# Redesigning an antibody Fv against a TerB family protein

The target was a TerB family tellurite resistance protein from Cryomorphaceae.

Target sequence: MIEIKKAFQKLTEDELNQLLDTPVWMALLAAHVGDGKVSEDERAEAVKLAHLRTFTSQKSLREFYALVDQRFETRFDLLLKRVPKKHEDSVVFIEAQVKRGHALLLKVDPDLAIDMEDSLESFYKHVFNADKSFFQYFALPIFSARLDKHSKYDFDEGGD

Starting Fv, with each chain numbered sequentially: VH: EVKLEESGAELVRPGASVTLSCAASGYTFIYHFMHWVKQPPVGGLEWIGTLNPRKGYTAYNQNFKGRATLTADKSSSTAYMELRSLTSEDSAVYYCTRLGYRFSGGNPSLVLDYWGQGTSVTVSS VL: DIQMTQSPSSLSASLGGKVTITCQSSQDVAGFLGWYQHKPGKGPRLLIHYGTTLQPDIPSRFSGSGSGRDYSFSISNLEPEDTATYYCLQLLSLPWTFGAGTKLELK

The two are predicted to dock like this:
């Protein structure tokens, strides 16, 4: 509790809520990129994944996912109602929400924020159960502006 | 001071390939996506693609997919674009540009905040 | 793909005057829109981000407004240095797309 509060101390309540909704927006994006409809199976898979993250994530992220899980199912249903009905409008709308939430990691403690970025990328890939190609269009380099050379994570050597 | 230094002008034959370079300095290279933009002699700017130098992720405009390849060398902080199977329609000025990040009253914004001077590519028979 | 319709394609205006350029996107870009100045022989220069917010070193005679699908860009108190081509760019959804550009010339 105290550790997560410190990590998010630069976020307003609204910003924190946007960040906590980001896994929901990612699940909605994954569902809408397909055929523009959210199936009950897709909903159930997203709820299950969010719950699994509370104990399968690395220790530093379990508190974050605990907060996400507490409200995931309710937020999924509520946020889905806000999505425009027209398929092309729905995808663009959801992309904006994902980008907004993802950008808030720039205001999170850097050590946690890098772990969160990698975890959210993994969440999107898992929910979509697809290859990485679609995520490349949404995995923008928001953390490319952050310096964290102290992490135990190795930088991926792609492009070298 | 952020600088993007692009390679010099290129004169190439149709069907050939060219590799353009963009040497970055004044910031941490791997923390910013590098984008490439085409300016033909007539007409406006066209986005080519992007590369994440930290993870090697790329995305391309469909008009260039299969002909353009974006890479980077982390040790020299240099981004590269290879264009293959050149035609006269590829004659243009090519810019590298850095993805940056801003907030506007709490709203996130993406920007292309620094640009190279451009590399002129001329494809002549 | 998001289409950007920029208007007009060219402008001629007097020193000290004011001009306005518009961009309309085919879909709501949610403020992920920037305005750029481009002069021959140089790379483009970022003027305005998020549709409305001036970059720190850009004079206040440049302004941007709009939201959703409709954005406007204005230059007041025109100076000779403002002769350039101006572009909007949406940065929401790949492929990122520019408006066709507006050439501004001063009389």
């Amino acid at each position: 509790m105290i550790e997560i509060k410190k990590a998010f101390q630069k976020l307003t309540e609204d910003e924190l809520n946007q960040l906590l909704d980001t896994p929901v927006w990612m699940a909605l994006l994954a569902a809408h990129v397909g055929d523009g409809k959210v199936s009950e199976d897709e909903r159930a898979e997203a709820v299950k994944l969010a719950h699994l993250r509370t104990f399968t994530s690395q220790k530093s992220l379990r508190e974050f996912y605990a907060l996400v899980d507490q409200r995931f199912e309710t937020r999924f249903d509520l946020l889905l109602k806000r999505v425009p009905k027209k398929h092309e409008d729905s995808v663009v709308f959801i992309e904006a929400q994902v980008k907004r939430g993802h950008a808030l990691l720039l205001k999170v403690d850097p050590d946690l924020a890098i772990d969160m970025e990698d975890s959210l990328e993994s969440f999107y890939k898992h929910v979509f159960n697809a290859d990485k190609s679609f995520f490349q269009y949404f995995a923008l380099p928001i953390f490319s502006a952050r310096l964290d050379k102290h992490s135990k994570y190795d930088f991926d050597e792609g492009g070298d | 001071e952020v600088k993007l230094e692009e390679s010099g002008a290129e004169l190439v034959r149709p069907g050939a390939s060219v590799t353009l370079s963009c040497a970055a300095s004044g910031y941490t290279f791997i923390y910013h996506f590098m984008h490439w933009v085409k300016q033909p002699p007539v007409g406006g700017l066209e986005w080519i693609g992007t590369l994440n130098p930290r993870k090697g992720y790329t995305a391309y405009n469909q008009n260039f997919k299969g002909r353009a390849t974006l890479t980077a060398d982390k040790s020299s902080s240099t981004a590269y674009m290879e264009l293959r199977s050149l035609t006269s329609e590829d004659s243009a000025v090519y810019y590298c540009t850095r993805l940056g990040y801003r907030f506007s009253g709490g709203n996130p914004s993406l920007v292309l905040d620094y640009w190279g001077q451009g590399t002129s590519v001329t494809v002549s028979s | 793909d998001i289409q950007m319709t920029q208007s007009p394609s060219s402008l001629s205006a007097s020193l000290g005057g004011k001009v306005t350029i518009t961009c309309q996107s085919s879909q709501d870009v949610a403020g992920f829109l920037g305005w750029y100045q481009h002069k021959p022989g140089k790379g483009p220069r970022l003027l305005i981000h998020y549709g409305t917010t001036l970059q720190p070193d850009i004079p206040s005679r440049f302004s941007g407004s709009g939201s959703g699908r409709d954005y406007s860009f204005s230059i007041s108190n025109l100076e000779p240095e403002d002769t350039a081509t101006y572009y909007c760019l949406q940065l929401l959804s790949l492929p990122w797309t520019f408006g066709a550009g507006t050439k501004l010339e001063l009389k």

All structures and outcomes here come from computation, so every verdict is a prediction rather than a measured affinity.

## 1. H:F33L and L:L92D

The substitutions H:F33L and L:L92D were predicted to make the binder far less potent than its parent, the starting design. (H: and L: mark the binder's heavy and light chains, unprefixed residues belong to the target, and the parent is always the best design so far.)

In the parent, H:F33 in CDR-H1 lay against the target loop at A139, L140 and P141. L:L92 in CDR-L3 packed against V92 and A96, and its backbone hydrogen-bonded to K99. The mutant could not be placed reliably on the target and was dropped. Aspartate may have been a poor match for the nonpolar V92 and A96, though the loss of the aromatic ring could also have mattered.

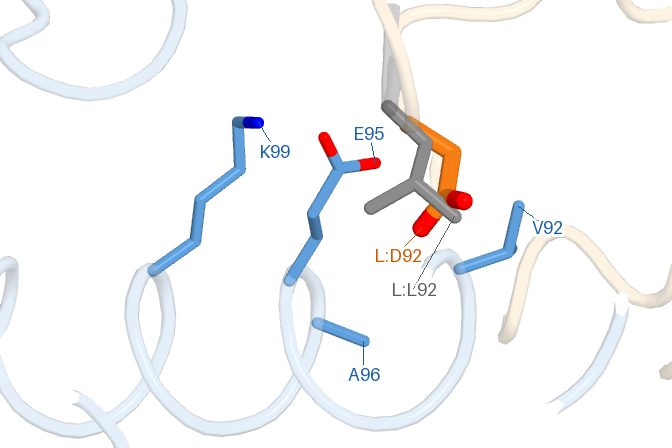
L:L92D overlaid on the parent's pose near V92, E95, A96 and K99, with the old side chain gray, the new one orange and target residues blue. Each close-up shows one of several predicted models, with close polar atoms joined by dashes; the discussion ignores those that don't recur across predictions.

## 2. H:Y57E and L:Q27L

The predicted outcome of H:Y57E with L:Q27L was an improvement in target engagement.

H:Y57 in CDR-H2 had packed against E121 and hydrogen-bonded to it. Glutamate formed a salt bridge with K125 instead, at the price of sitting near the like-charged E121. In CDR-L1, L:L27 gave up the glutamine's hydrogen bond to the E88 backbone and rested against E88 and V92. The pose shifted, separating H:Y31 from S144 and H:F33 from L140. The new charge pair, the greasier contact with V92, or both may have outweighed those losses. This mutant became the parent.

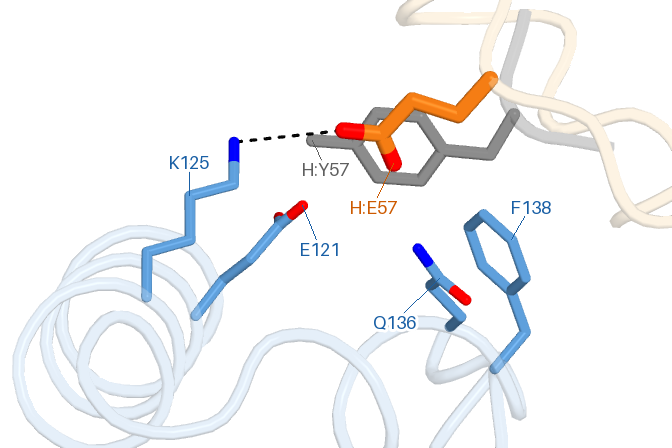
H:Y57E with E121, K125, Q136 and F138.

## 3. H:F33Q and L:W96Y

In the model, H:F33Q together with L:W96Y seemed to help binding.

Glutamine at H:33 kept the contact with P141, so that contact did not require a ring. L:W96 in CDR-L3 had made no consistent contact with the target, whereas tyrosine hydrogen-bonded to K99. Its hydroxyl can accept a hydrogen bond from lysine, which offers a plausible explanation, although neither substitution was tested alone. As the binder moved, H:Y31 regained S144 and H:F103 reached F155. Both substitutions were carried forward.

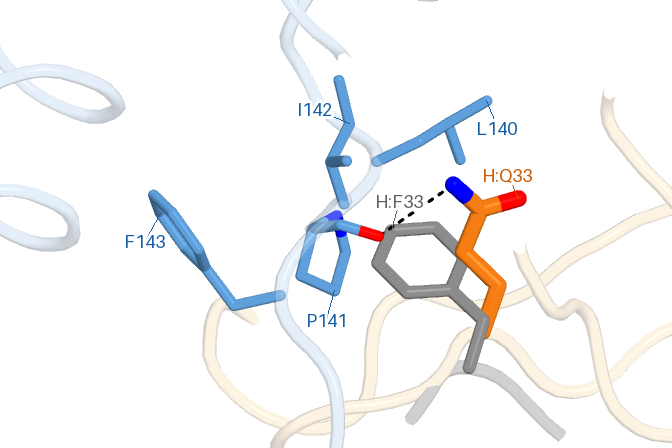
H:F33Q beside L140, P141, I142 and F143.

## 4. H:N52D and L:S93R

Introducing H:N52D and L:S93R was expected to leave the binder less potent than the parent.

H:N52 in CDR-H2 had touched A139, while the aspartate lay against F135 and I142. In CDR-L3, a hydrogen bond from L:S93 to E95 became a salt bridge from arginine, and the altered pose brought L:L94 onto A139. That looked attractive, but exposed salt bridges often add little, and placing a carboxylate among hydrophobic residues may have cost more. The parent was kept.

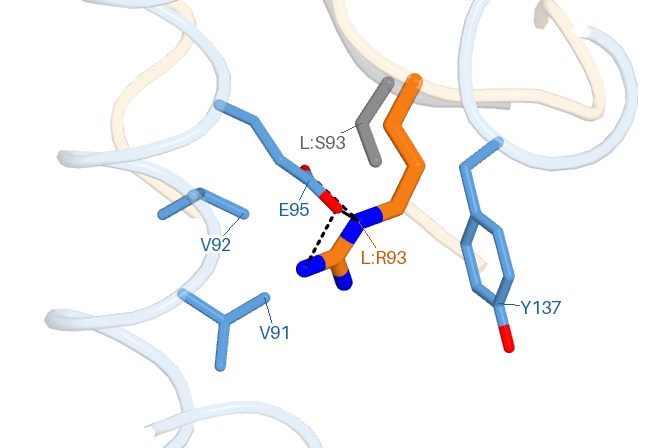
L:S93R with V91, V92, E95 and Y137.

## 5. H:L110F and L:L92E

For H:L110F with L:L92E, the computed result was a large loss of engagement.

H:L110 in CDR-H3 had leaned on K99, and L:L92 had covered V92, E95 and A96 while its backbone bonded to K99. No dependable pose emerged for the mutant, which was set aside. As in mutant 1, an acid had replaced a leucine on a largely nonpolar patch, with E95 close enough to repel it. The bulkier phenylalanine might also have crowded K99.

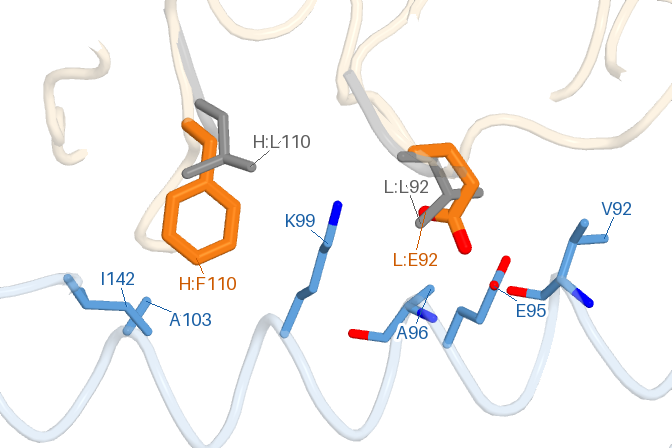
L:L92E and H:L110F overlaid on the parent's pose, with V92, E95, A96, K99, A103 and I142.

## 6. H:D113S and L:F32V

The pairing of H:D113S and L:F32V appeared to hurt predicted binding badly.

Serine in CDR-H3 removed a negative charge that had sat near E157, which might have been expected to help. However, L:F32 in CDR-L1 had spread over A96 and K99, a surface that valine is probably too short to cover. The aspartate may also have supported the shape of its own loop. The model found no convincing placement that could distinguish these explanations, and the parent stayed.

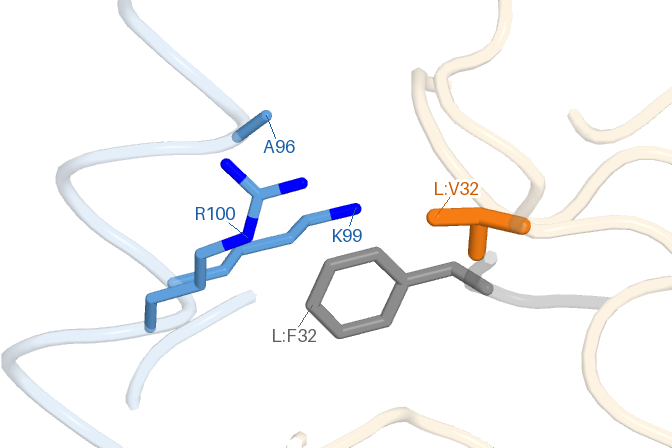
L:F32V next to A96, K99 and R100.

## 7. H:G106L and L:A30G

With H:G106L and L:A30G, modelled potency fell far below the parent's.

Position H:106 in CDR-H3 only grazed E15, whether glycine or leucine. L:A30 in CDR-L1 had brushed A96 and R100, and its replacement made a backbone hydrogen bond to R100. The pose changed and H:F103 left F155, but the contacts did not explain so large a drop. Removing one glycine and adding another may have altered the conformations these loops preferred. Neither substitution was kept.

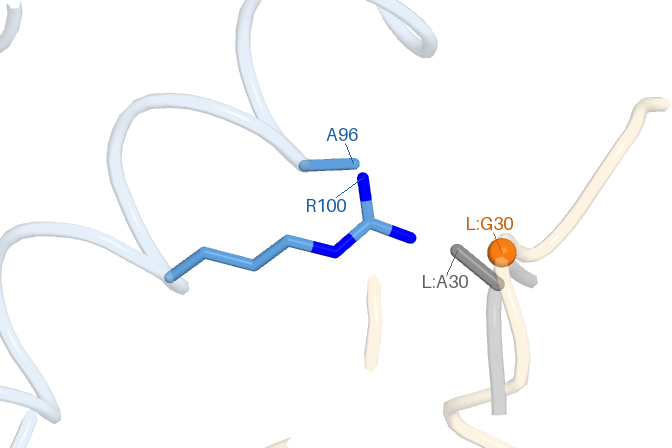
L:A30G with A96 and R100.

## 8. H:R54L and L:L91T

The predicted effect of H:R54L and L:L91T on engagement was a loss.

H:R54 in CDR-H2 had formed salt bridges with E117 and D118, which leucine exchanged for packing against I142. In CDR-L3, the L:L91 backbone had hydrogen-bonded to K99, but threonine hardly reached it. The displaced binder also lost the H:E57 salt bridge to K125 and the L:Y96 hydrogen bond to K99. A hydrophobic contact apparently could not replace this polar network, and the parent stood.

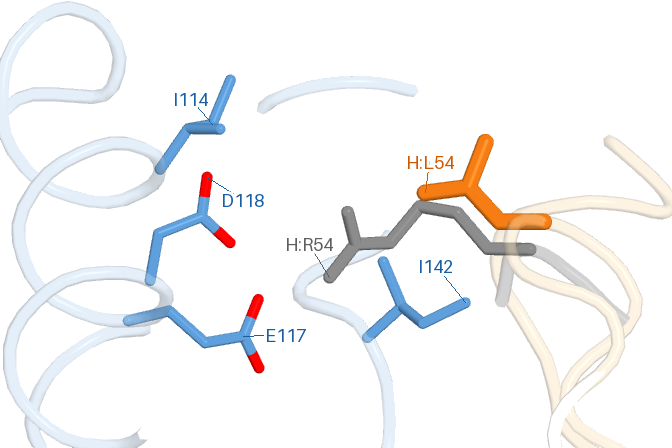
H:R54L among I114, E117, D118 and I142.

## 9. H:E57Y and L:L27Q

Restoring the starting residues through H:E57Y and L:L27Q seemed, in the prediction, to hurt binding severely.

Tyrosine recovered its hydrogen bond and packing with E121 and still touched F135, as glutamate had, but the salt bridge to K125 was gone. Glutamine at L:27 kept V92 and lost E88. H:F103 also slipped off F155 as the pose adjusted. This reinforced the lesson of mutant 2 without showing which position mattered more, and H:E57 and L:L27 were retained.

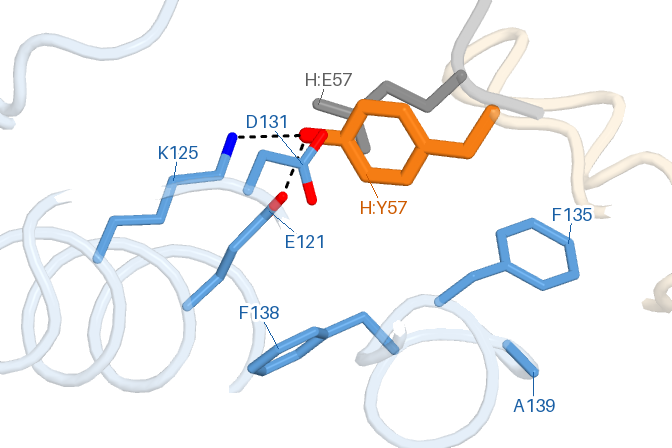
H:E57Y with E121, K125, D131, F135, F138 and A139.

## 10. L:L92V and L:L94T

Two CDR-L3 substitutions, L:L92V and L:L94T, were predicted to make the binder much less potent.

Valine preserved the packing on V92 and A96 and the backbone bond to K99, but no longer reached E95. L:L94 had rested on Q136, whereas threonine found no lasting partner. The binder shifted, and H:Y101 lost A103. Both replacements are shorter than leucine and branch close to the backbone, so they may have left the interface underfilled. The mutant was discarded.

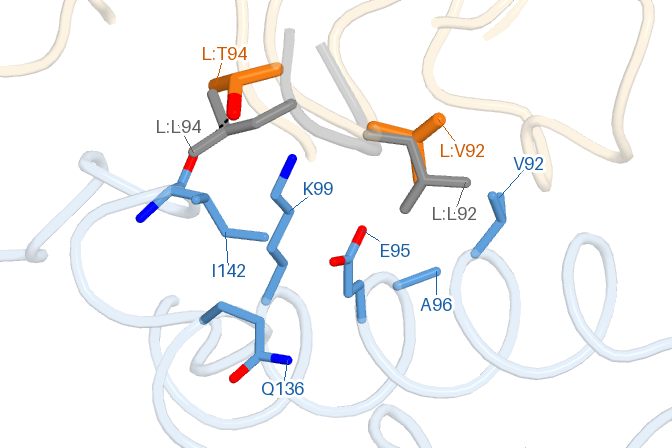
L:L92V and L:L94T with V92, E95, A96, K99, Q136 and I142.

## 11. H:Y101L and L:L94I

The computed outcome of H:Y101L with L:L94I was essentially no change in engagement.

Leucine at H:101 in CDR-H3 packed against A103 and L106, just as tyrosine had. With some movement of the pose, isoleucine at L:94 lay on Y137 instead of Q136. Both positions appeared to tolerate another sizeable hydrophobic side chain, unless opposing effects cancelled. The parent remained in place.

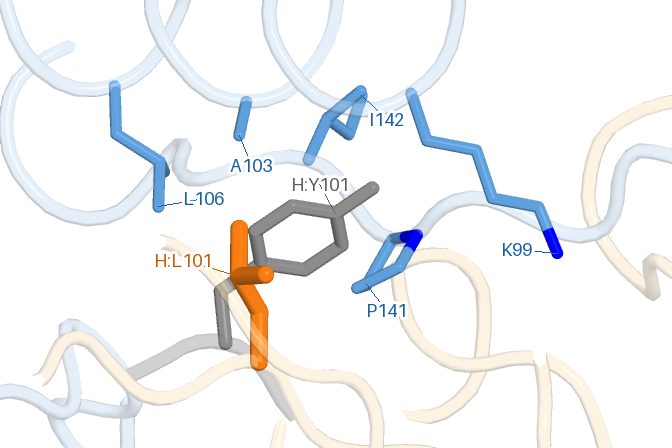
H:Y101L with K99, A103, L106, P141 and I142.

## 12. H:E57R and L:L27Q

Combining H:E57R with L:L27Q looked very damaging to predicted binding.

The parent's glutamate had paired with K125 and touched F135, while its leucine had packed against E88 and V92. Arginine might have paired with E121, but it would also have brought a positive charge near K125. The mutant gave no trustworthy pose and was dropped. Because mutant 9 also carried L:L27Q, the loss of that leucine could have contributed to both results.

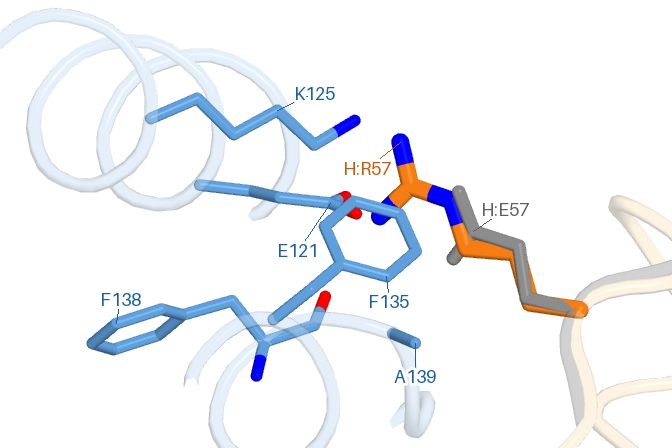
H:E57R overlaid on the parent's pose, with E121, K125, F135, F138 and A139.

## 13. H:Y31R and H:G100S

According to the model, H:Y31R and H:G100S made the binder more potent than the parent.

In CDR-H1, H:Y31 had packed against S144, and arginine settled against F143 instead. Its long, flat-ended side chain is well suited to lying along an aromatic ring. Neither glycine nor serine at H:100 engaged the target consistently, so any contribution there was probably indirect, perhaps a stiffening of CDR-H3. The pose shifted and H:F103 lost F155, suggesting that this contact was dispensable. The mutant became the new parent.

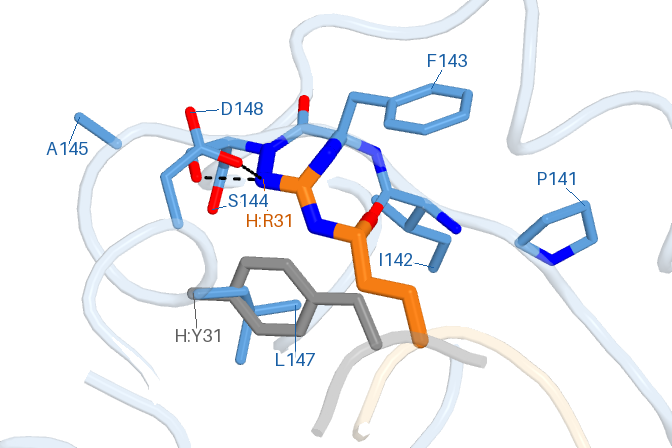
H:Y31R with P141, I142, F143, S144, A145, L147 and D148.

## 14. H:L51G and L:L92I

For H:L51G with L:L92I, the prediction was a loss of engagement.

Position H:51 in CDR-H2 scarcely met F135 before or after, although glycine may have loosened the loop. Isoleucine at L:92 kept V92, A96 and the backbone bond to K99, and traded packing on E95 for packing on K99. In the new pose, H:Q33 gained L140 and the framework residue L:I2 gained V92. However, L:L27 left V92, and both L:L91 and L:Y96 lost their hydrogen bonds to K99. Even a leucine isomer may have disturbed the fit around that lysine. The parent was retained.

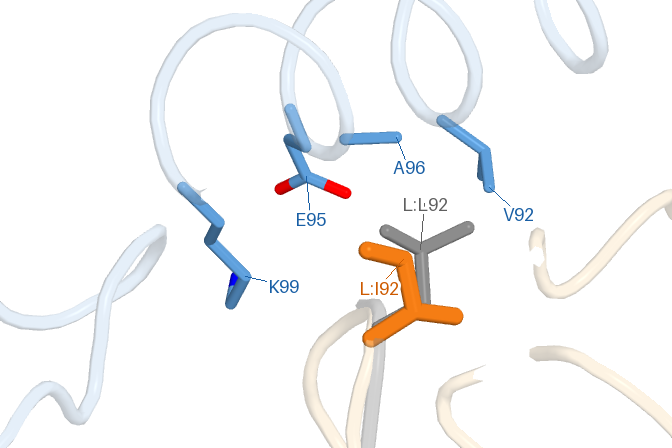
L:L92I with V92, E95, A96 and K99.

## 15. H:R31L and L:S93H

Taken together, H:R31L and L:S93H seemed not to matter for predicted binding.

Leucine at H:31 packed against I142 and L147 in place of F143. Histidine at L:93 preserved the hydrogen bond to E95 and added packing against V92 and E95. The result suggested that H:31 did not need a positive charge and could use other hydrophobic neighbors. With no clear gain, the parent was kept.

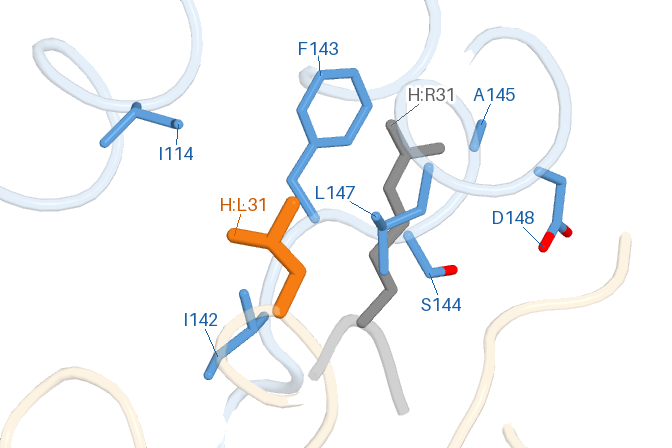
H:R31L with I114, I142, F143, S144, A145, L147 and D148.

## The final design

The best design was mutant 13, which carried H:Y31R, H:F33Q, H:Y57E, H:G100S, L:Q27L and L:W96Y. It had a confidently modelled interface and was predicted to bind far better than the starting Fv.

Final sequence: VH: EVKLEESGAELVRPGASVTLSCAASGYTFIRHQMHWVKQPPVGGLEWIGTLNPRKGETAYNQNFKGRATLTADKSSSTAYMELRSLTSEDSAVYYCTRLSYRFSGGNPSLVLDYWGQGTSVTVSS VL: DIQMTQSPSSLSASLGGKVTITCQSSLDVAGFLGWYQHKPGKGPRLLIHYGTTLQPDIPSRFSGSGSGRDYSFSISNLEPEDTATYYCLQLLSLPYTFGAGTKLELK

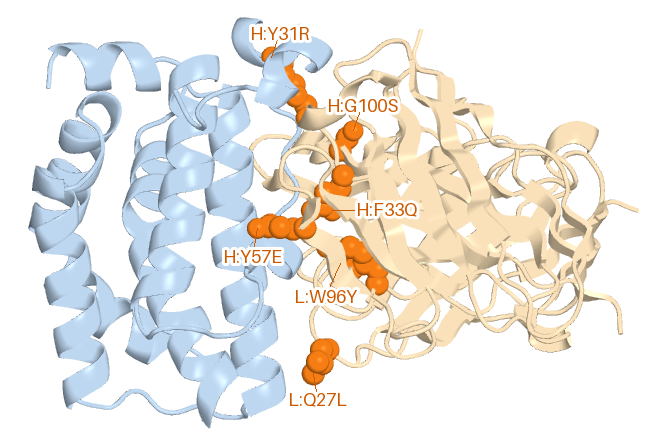
The whole final complex, with the target pale blue, the binder pale orange and side chains that differ from the start shown as orange spheres.

## What this target wants from a binder

The predictions favored close hydrophobic packing along the helical surface from E88 to K107. L:L27 and L:L92 covered V92, L:F32 covered A96 and K99, and H:Y101, H:F103 and H:P108 continued the contact around A103 and L106. K99 was the polar hub, bonding to L:Y96 and the backbones of L:L91 and L:L92. Nearby, E95 took a hydrogen bond from serine or histidine at L:93, and the framework residue L:R69 paired with D89.

At CDR-H2, the favored arrangement was complementary charge: H:R54 and H:K55 facing E117, D118 and E121, and H:E57 facing K125. The stretch from F135 to F143 accepted packing even from polar side chains such as H:Q33, H:N52 and H:R31. There appeared to be room for other large side chains at H:31, H:101 and L:94.

The predictions argued against acids or beta-branched residues at L:92, smaller side chains at L:32 or L:94, an acid at H:52, giving up the H:E57 and L:L27 pair, and trading the salt bridges of H:R54 for hydrophobic contact. Since every substitution came with a partner, these preferences remain inferences about individual positions.